A minibinder against a pyridine nucleotide-disulphide oxidoreductase dimerisation domain

The starting design was a 73-residue helical minibinder, lying across the strands and adjoining loops of an alphaproteobacterial pyridine nucleotide-disulphide oxidoreductase dimerisation domain-containing protein. All structures and binding effects here were computed, and none was measured.

Target: MRKKKKFNYYNIPTAVFSYPNYAFVGFSEHEAKKKFTQVEVFKSTFTPLKYSMSKIKSKVFIKLIVSGKQQKIRGIHYIGENAAEIIQGFSVAVVNGLTKKQLDRTLGIHPTSAEEIVTLKNKQY

Starting design: GITFKDMEIMDDIFDRNLKLVRLVRLVQALGEKAPKRPYRQIDRILKKLSPEEQRVFRKFFPRLIREIEAVNQ

The predicted pose of the binder on its target:
């Protein structure tokens, strides 16, 4: 039952127009550690494949925050090109209480920057 | 340019300062209509950051920094 999550301002997808853009939905890492048990954080920084052979080196940062033994997704943070559009799509997962296992079952669209969100296997700690 | 470390630092700045995120969103949404008080609030938060964090924030937000400086004139 997820009715309590509808009153949670952390479910509001947000973008800030930095260069590159920053967008997120859900809790920050700091906030999640205050509110939940067994918080795990997954991070990745990379150059998208489409830029790897060019002089224009656009970079991406992704952070995924989960909690509990079910690894419910508590937050997704993205820095990079198209951050707002990507987070808008993934906000459905956070609002509906997806687990990391369910997220990881999703096949990514290769090559995209956003596919890293569903292939993020290495816990940063 | 912006390094991978800069991206991690920028995320950490926002991760620890949700008020900063909200203030930046506010001034960006209001544009020319934004009042001076939110810019001054942003400036106060930025001045409490480390020199490295301030350097990184300036890389991501060069226009916002110029706007804050103009407000402080």

The binder's first helix made most of the contacts. Its Phe4, Met7 and Phe14 packed along a largely nonpolar stretch of the target, while its Asp11 and Asp15 formed salt bridges with target Lys63. Binder Gln28, on the second helix, and Phe60, on the fourth, met the target loop running from Phe17 to Pro20. Each variant was built on the running best and compared with it.

The E8I variant brought no predicted gain or loss, and was set aside. Isoleucine lay against target Phe61 as the glutamate had, and binder Ile2 picked up target Pro20. That contact on the first helix apparently did not depend on charge.

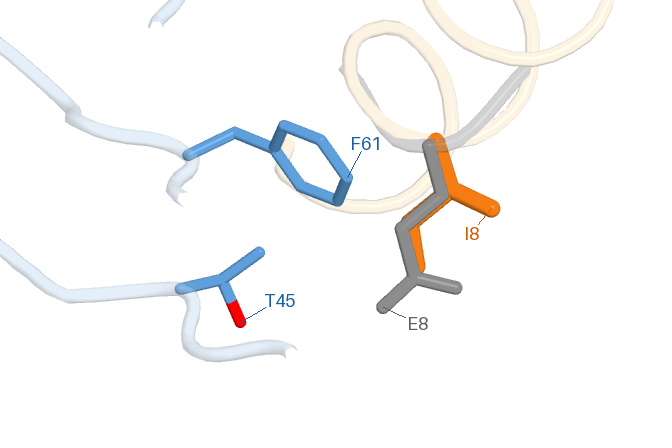
E8I beside target Thr45 and Phe61, with the old side chain gray, the new one orange and target residues blue. These views use one predicted model apiece and draw its polar contacts as dashes; only those that persist from model to model count as bonds in the text.

For F4W, E8L and L18V together, predicted binding went down. Tryptophan kept the phenylalanine's contacts with target Thr45, Phe46 and Lys59 and added Thr47, while the other two residues kept their partners. Binder Asp15 lost a backbone hydrogen bond to target Ser28, and binder Asp11 came near the like-charged target Glu29. The helix may have shifted, though no single mutation could be blamed.

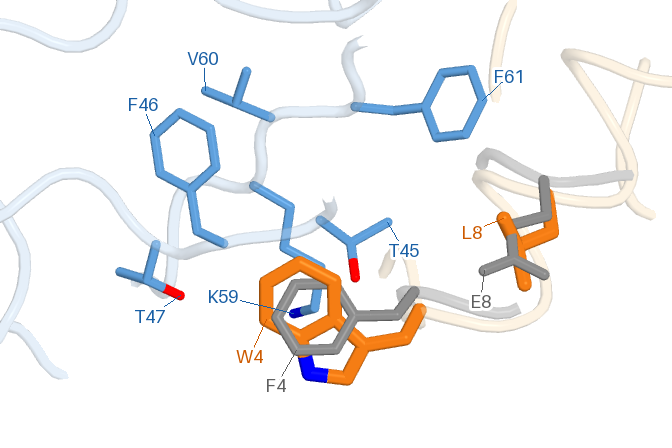
F4W and E8L with target Thr45, Phe46, Thr47, Lys59 and Phe61.

With F4Y, D15L and R16K, affinity probably sank far below the running best. Tyrosine added hydrogen bonding to target Thr47, and position 16 had no steady contact either way. Leucine, however, gave up the aspartate's salt bridge to target Lys63 and its hydrogen bonds to the backbone of Glu29 and His30, making it the likeliest culprit.

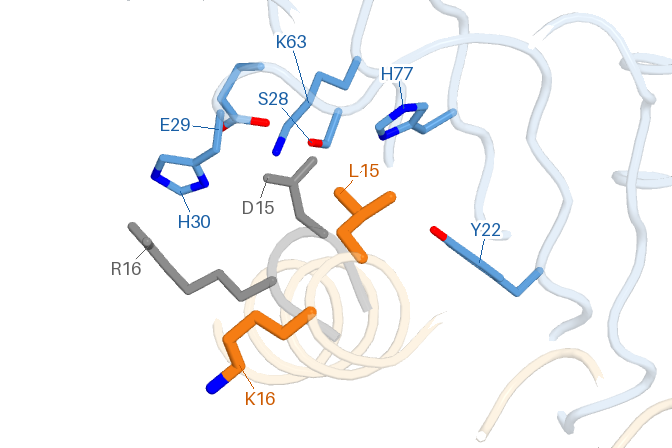
D15L and R16K with target Ser28, Glu29, His30, Lys63 and His77.

The Q28R variant was predicted to bind worse. Glutamine had packed against target Phe17 and hydrogen-bonded to its backbone, whereas arginine hardly reached it. The longer, charged side chain presumably could not adopt the same geometry.

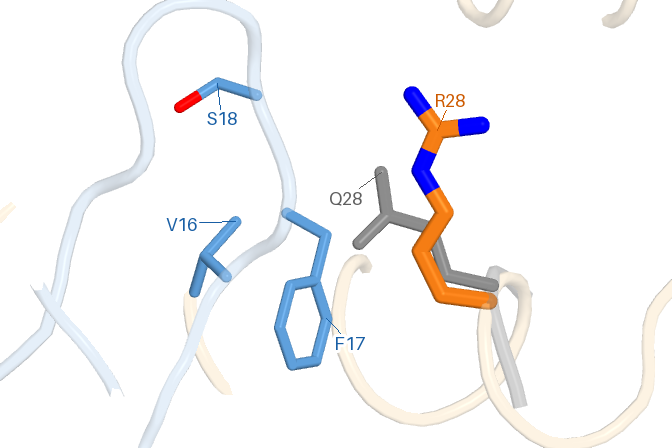
Q28R beside target Val16, Phe17 and Ser18.

For D15N with F60N, computed binding fell steeply. Asn15 kept the hydrogen bonds to the target's Glu29 and His30 backbone but, being neutral, lost the Lys63 salt bridge. Asn60 kept the backbone pairing with target Tyr19 but lost the ring's packing on Ser18 and Pro20. Either loss could have mattered.

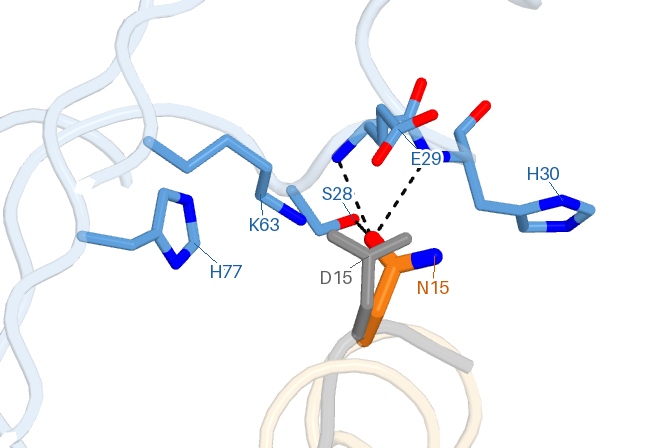
D15N with target Ser28, Glu29, His30 and Lys63.

The affinity of the E8S, D15L and Q28W variant probably dropped far below the running best. It could not be placed reliably on the target, so its contacts could not be read. The replaced residues had engaged target Phe61, Lys63 and Phe17, respectively, disturbing several parts of the interface at once.

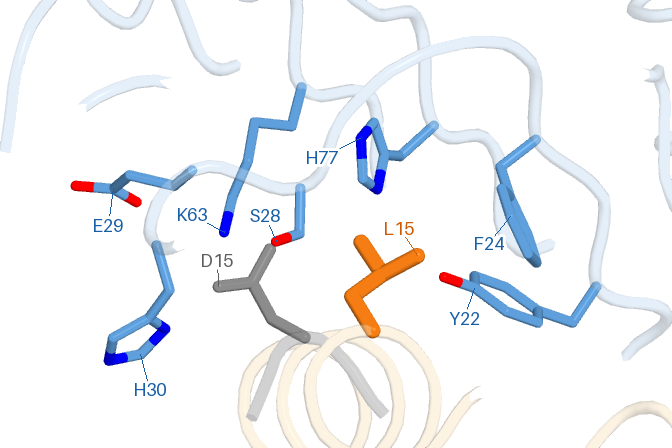
D15L with target Ser28, Glu29, His30 and Lys63.

The F60V variant was modelled as a much poorer binder. Valine only grazed target Tyr19 and Pro20, and the backbone hydrogen bond went with the ring's packing. Binder Ile2, Phe4 and Glu8 also lost contacts, suggesting that the phenylalanine helped seat the whole binder.

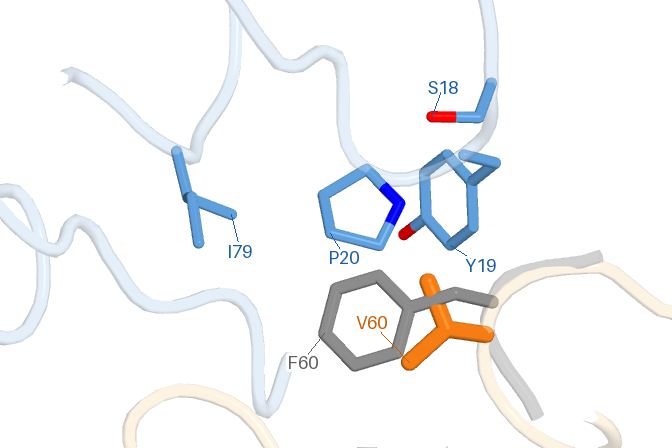
F60V against target Ser18, Tyr19 and Pro20.

With R25A and F61N, predicted binding rose, and this became the running best. Position 25 scarcely met the target before or after, and Asn61 largely gave up the phenylalanine's packing on target Val16 and Ser18. Binder Phe60 also left Ser18, but binder Met7, Leu18 and Val21 gained target Thr45, Ser28 and Tyr22, respectively. Removing bulk perhaps let the helices settle closer, although the mutations were not separated.

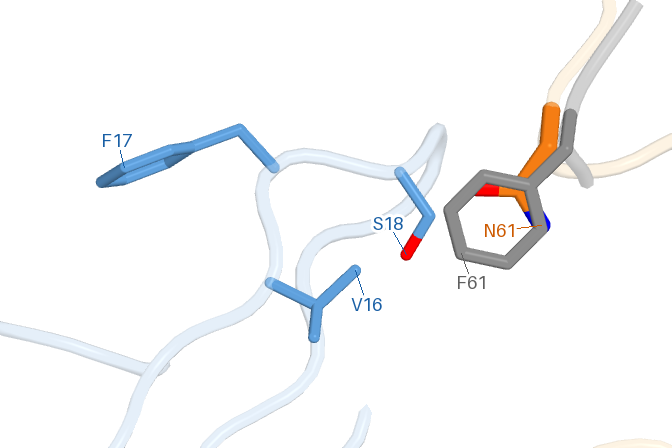
F61N beside target Val16, Phe17 and Ser18.

For M7E with Q28N, affinity probably fell a long way. Methionine had nestled among target Pro20, Thr45, Lys59, Val60, Phe61 and Ile79. Glutamate lost Pro20, Thr45 and Val60 and put a charge in a greasy site, which is usually costly. Asn28 also lost the hydrogen bond to target Phe17.

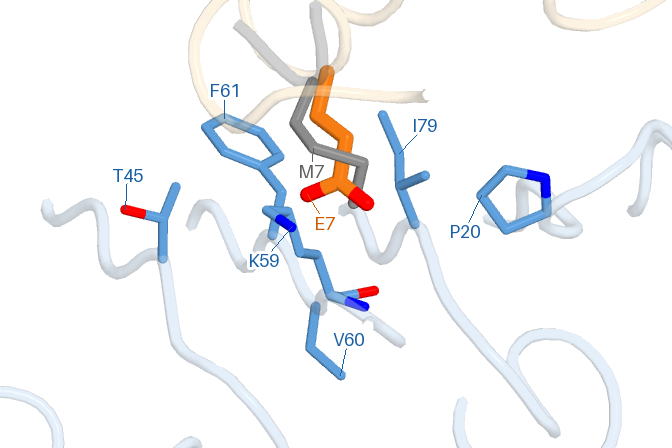
M7E among target Pro20, Thr45, Lys59, Val60, Phe61 and Ile79.

The V24T and K59R variant made no predicted difference and was not kept. Threonine, close to valine in shape, still packed on target Val16. Binder residue 59 only brushed target Tyr19 with either basic side chain.

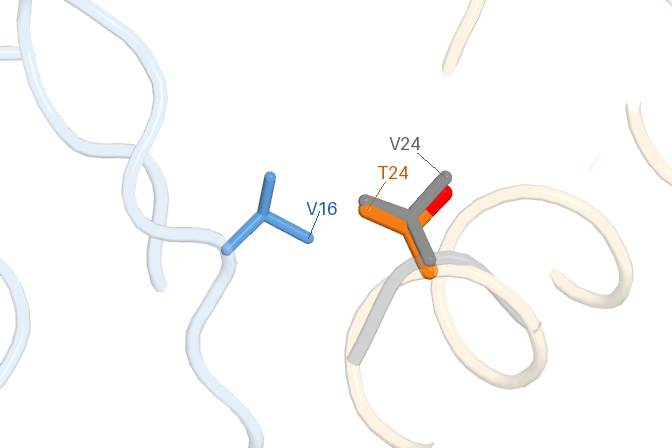
V24T against target Val16.

For F14L, the predicted direction was downward. Phenylalanine had spanned target Val16 and Tyr22, but leucine held only Tyr22, and binder Met7 slipped off target Pro20. The shorter, branched side chain seemed to lack the reach.

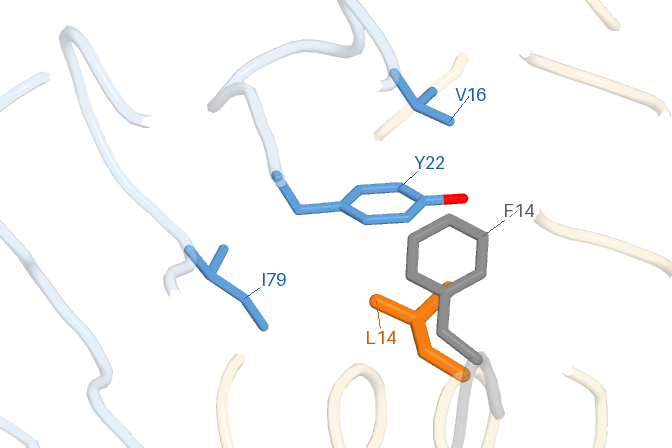
F14L with target Val16, Tyr22 and Ile79.

With F4Y alone, affinity probably stayed level with the running best, which stood. The ring kept its packing on target Thr45, Phe46 and Lys59, and the hydroxyl bonded to Thr47. That bond may merely have replaced one to water.

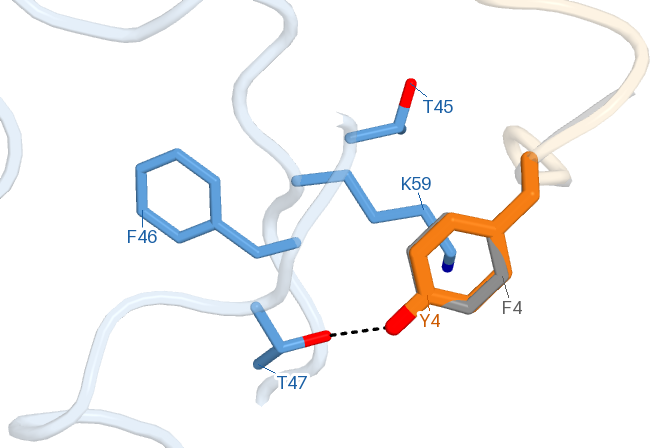
F4Y with target Thr45, Phe46, Thr47 and Lys59.

The Q28N variant was expected to bind worse. Asparagine still packed on target Phe17 but, a methylene shorter, missed its backbone. Taken with the arginine result, this suggested that glutamine had the length and amide that the hydrogen bond needed.

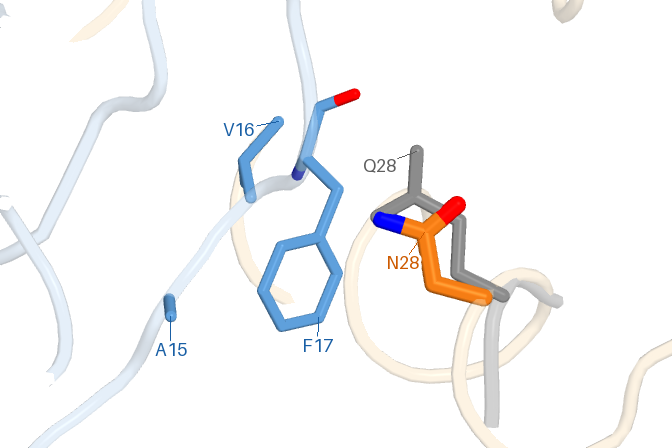
Q28N beside target Ala15, Val16 and Phe17.

For D15L alone, computed binding dropped sharply, and no dependable binding position emerged. Leucine could offer neither a charge to target Lys63 nor an acceptor to the backbone at Glu29 and His30, where a target helix begins. This mutation could by itself account for the earlier losses in variants carrying it.

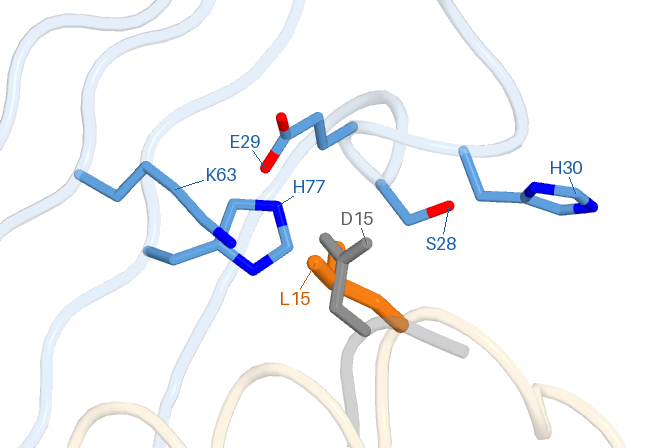
D15L with target Ser28, Glu29, His30, Lys63 and His77.

With D11F and F60A, affinity probably ended far below the running best. Phe11 packed broadly, adding target Tyr22, His77 and Ile79, but forfeited the Lys63 salt bridge. Ala60 kept the backbone bond to target Tyr19 and lost Pro20, while binder Phe4 slid off target Thr45 and Phe46. The extra packing apparently did not compensate.

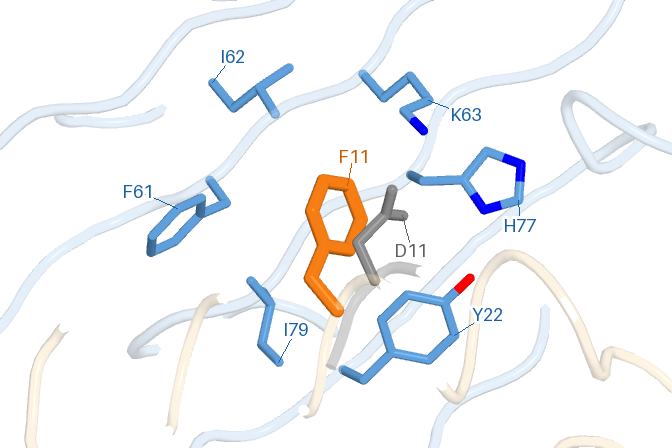
D11F among target Tyr22, Phe61, Lys63, His77 and Ile79.

The I2V, E8D and D15S variant was predicted to bind much worse. Val2 kept the backbone bond to target Lys59 and added Pro20, and Asp8 found a salt bridge with target Lys43. Ser15, though, merely rested on target Ser28, without the aspartate's salt bridge or hydrogen bonds. That loss again seemed the most plausible cause.

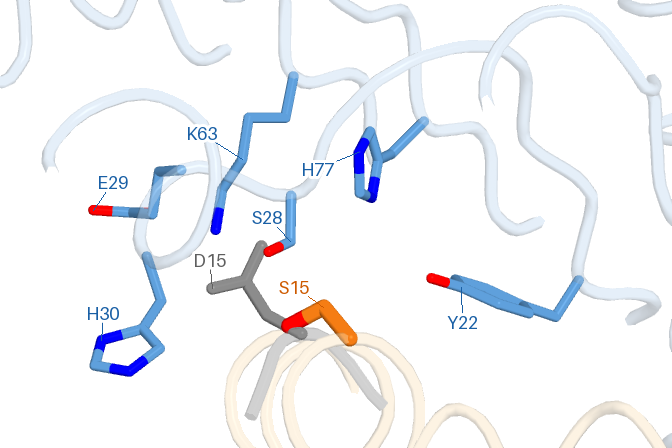
D15S with target Ser28, Glu29, His30 and Lys63.

For M10Y, predicted binding went up, giving a new running best. Methionine, on the first helix, had only skimmed target Ile79. Tyrosine packed on Ile79 and Ser18 and hydrogen-bonded to Ser18. Its ring and hydroxyl appeared to suit a partly polar, underfilled space, and existing contacts were preserved.

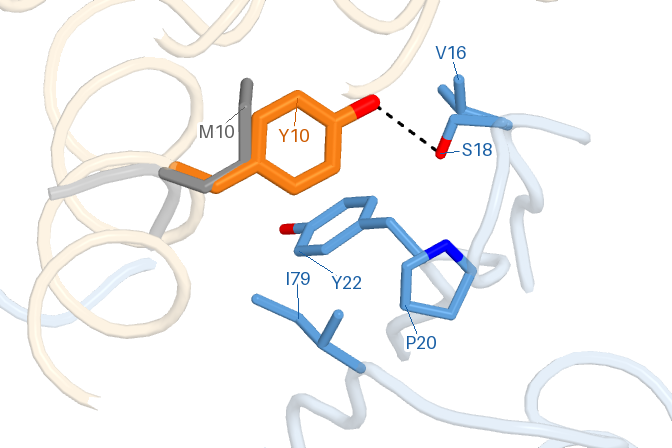
M10Y with target Val16, Ser18, Pro20, Tyr22 and Ile79.

With R63N, affinity probably held level, and the mutation was not carried forward. Arginine, on the binder's fifth helix, had no steady partner, while asparagine hydrogen-bonded to target Tyr19. A bond at the rim, competing with water, may have been worth little.

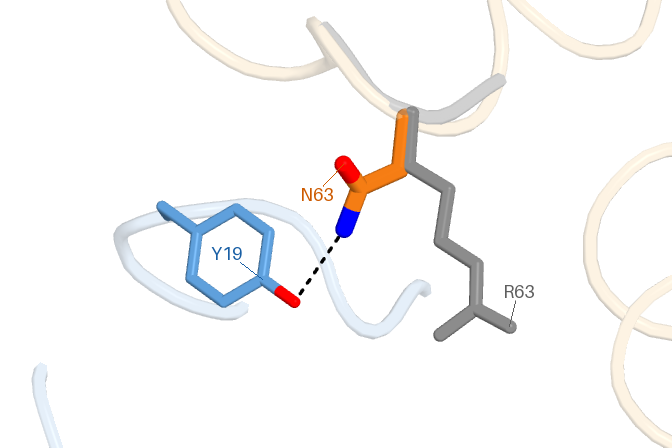
R63N beside target Tyr19.

The F14M, L26R and E52R variant was predicted to bind better and became the running best. Flexible Met14 reached both target Val16 and Tyr22, as phenylalanine had and leucine had not. Neither arginine made steady target contact. Binder Asn61 gained target Ser18, while binder Glu8 and Leu18 left target Phe61 and Glu31. These contacts did not clearly explain the gain, and no single mutation could be credited.

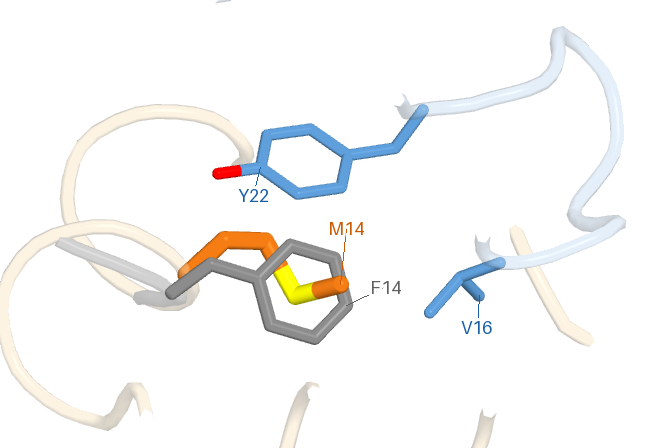
F14M against target Val16 and Tyr22.

That variant was the overall best, carrying M10Y, F14M, R25A, L26R, E52R and F61N. It was predicted to bind far better than the starting design, with a confidently modelled interface.

Final design: GITFKDMEIYDDIMDRNLKLVRLVARVQALGEKAPKRPYRQIDRILKKLSPREQRVFRKFNPRLIREIEAVNQ

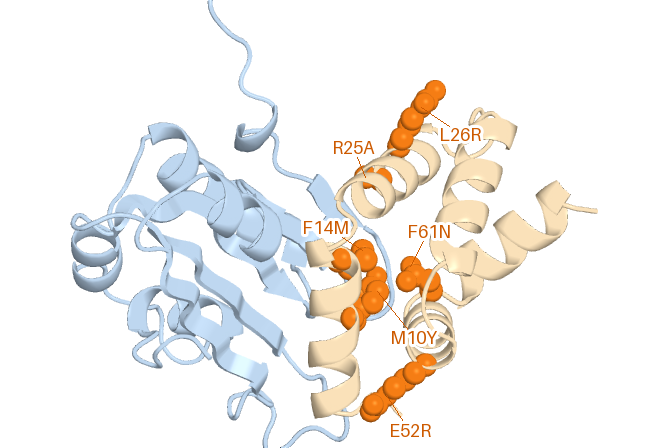
The final complex, with the target pale blue, the binder pale orange and side chains that differ from the start as orange spheres.

For this target, the predictions favored a first helix combining nonpolar packing with well-placed acids. On the binder, that meant an aromatic ring at 4, methionine at 7 near target Val60 and Phe61, tyrosine at 10 between target Ser18 and Ile79, and a residue at 14 long enough to span target Val16 and Tyr22. Binder Asp15 was favored for pairing with target Lys63 and capping the nearby helix. The case for binder Asp11, like that for Met7, rested on a combined variant. Along the target's Phe17 to Pro20 loop, the predictions favored binder Gln28 and Phe60, while a ring at binder position 61 seemed dispensable.

They argued against removing the acid at 15, shrinking 60, changing the reach of 28, or placing leucine at 14, and probably against burying a charge at 7. Extra hydrogen bonds at the rim brought no predicted benefit on their own.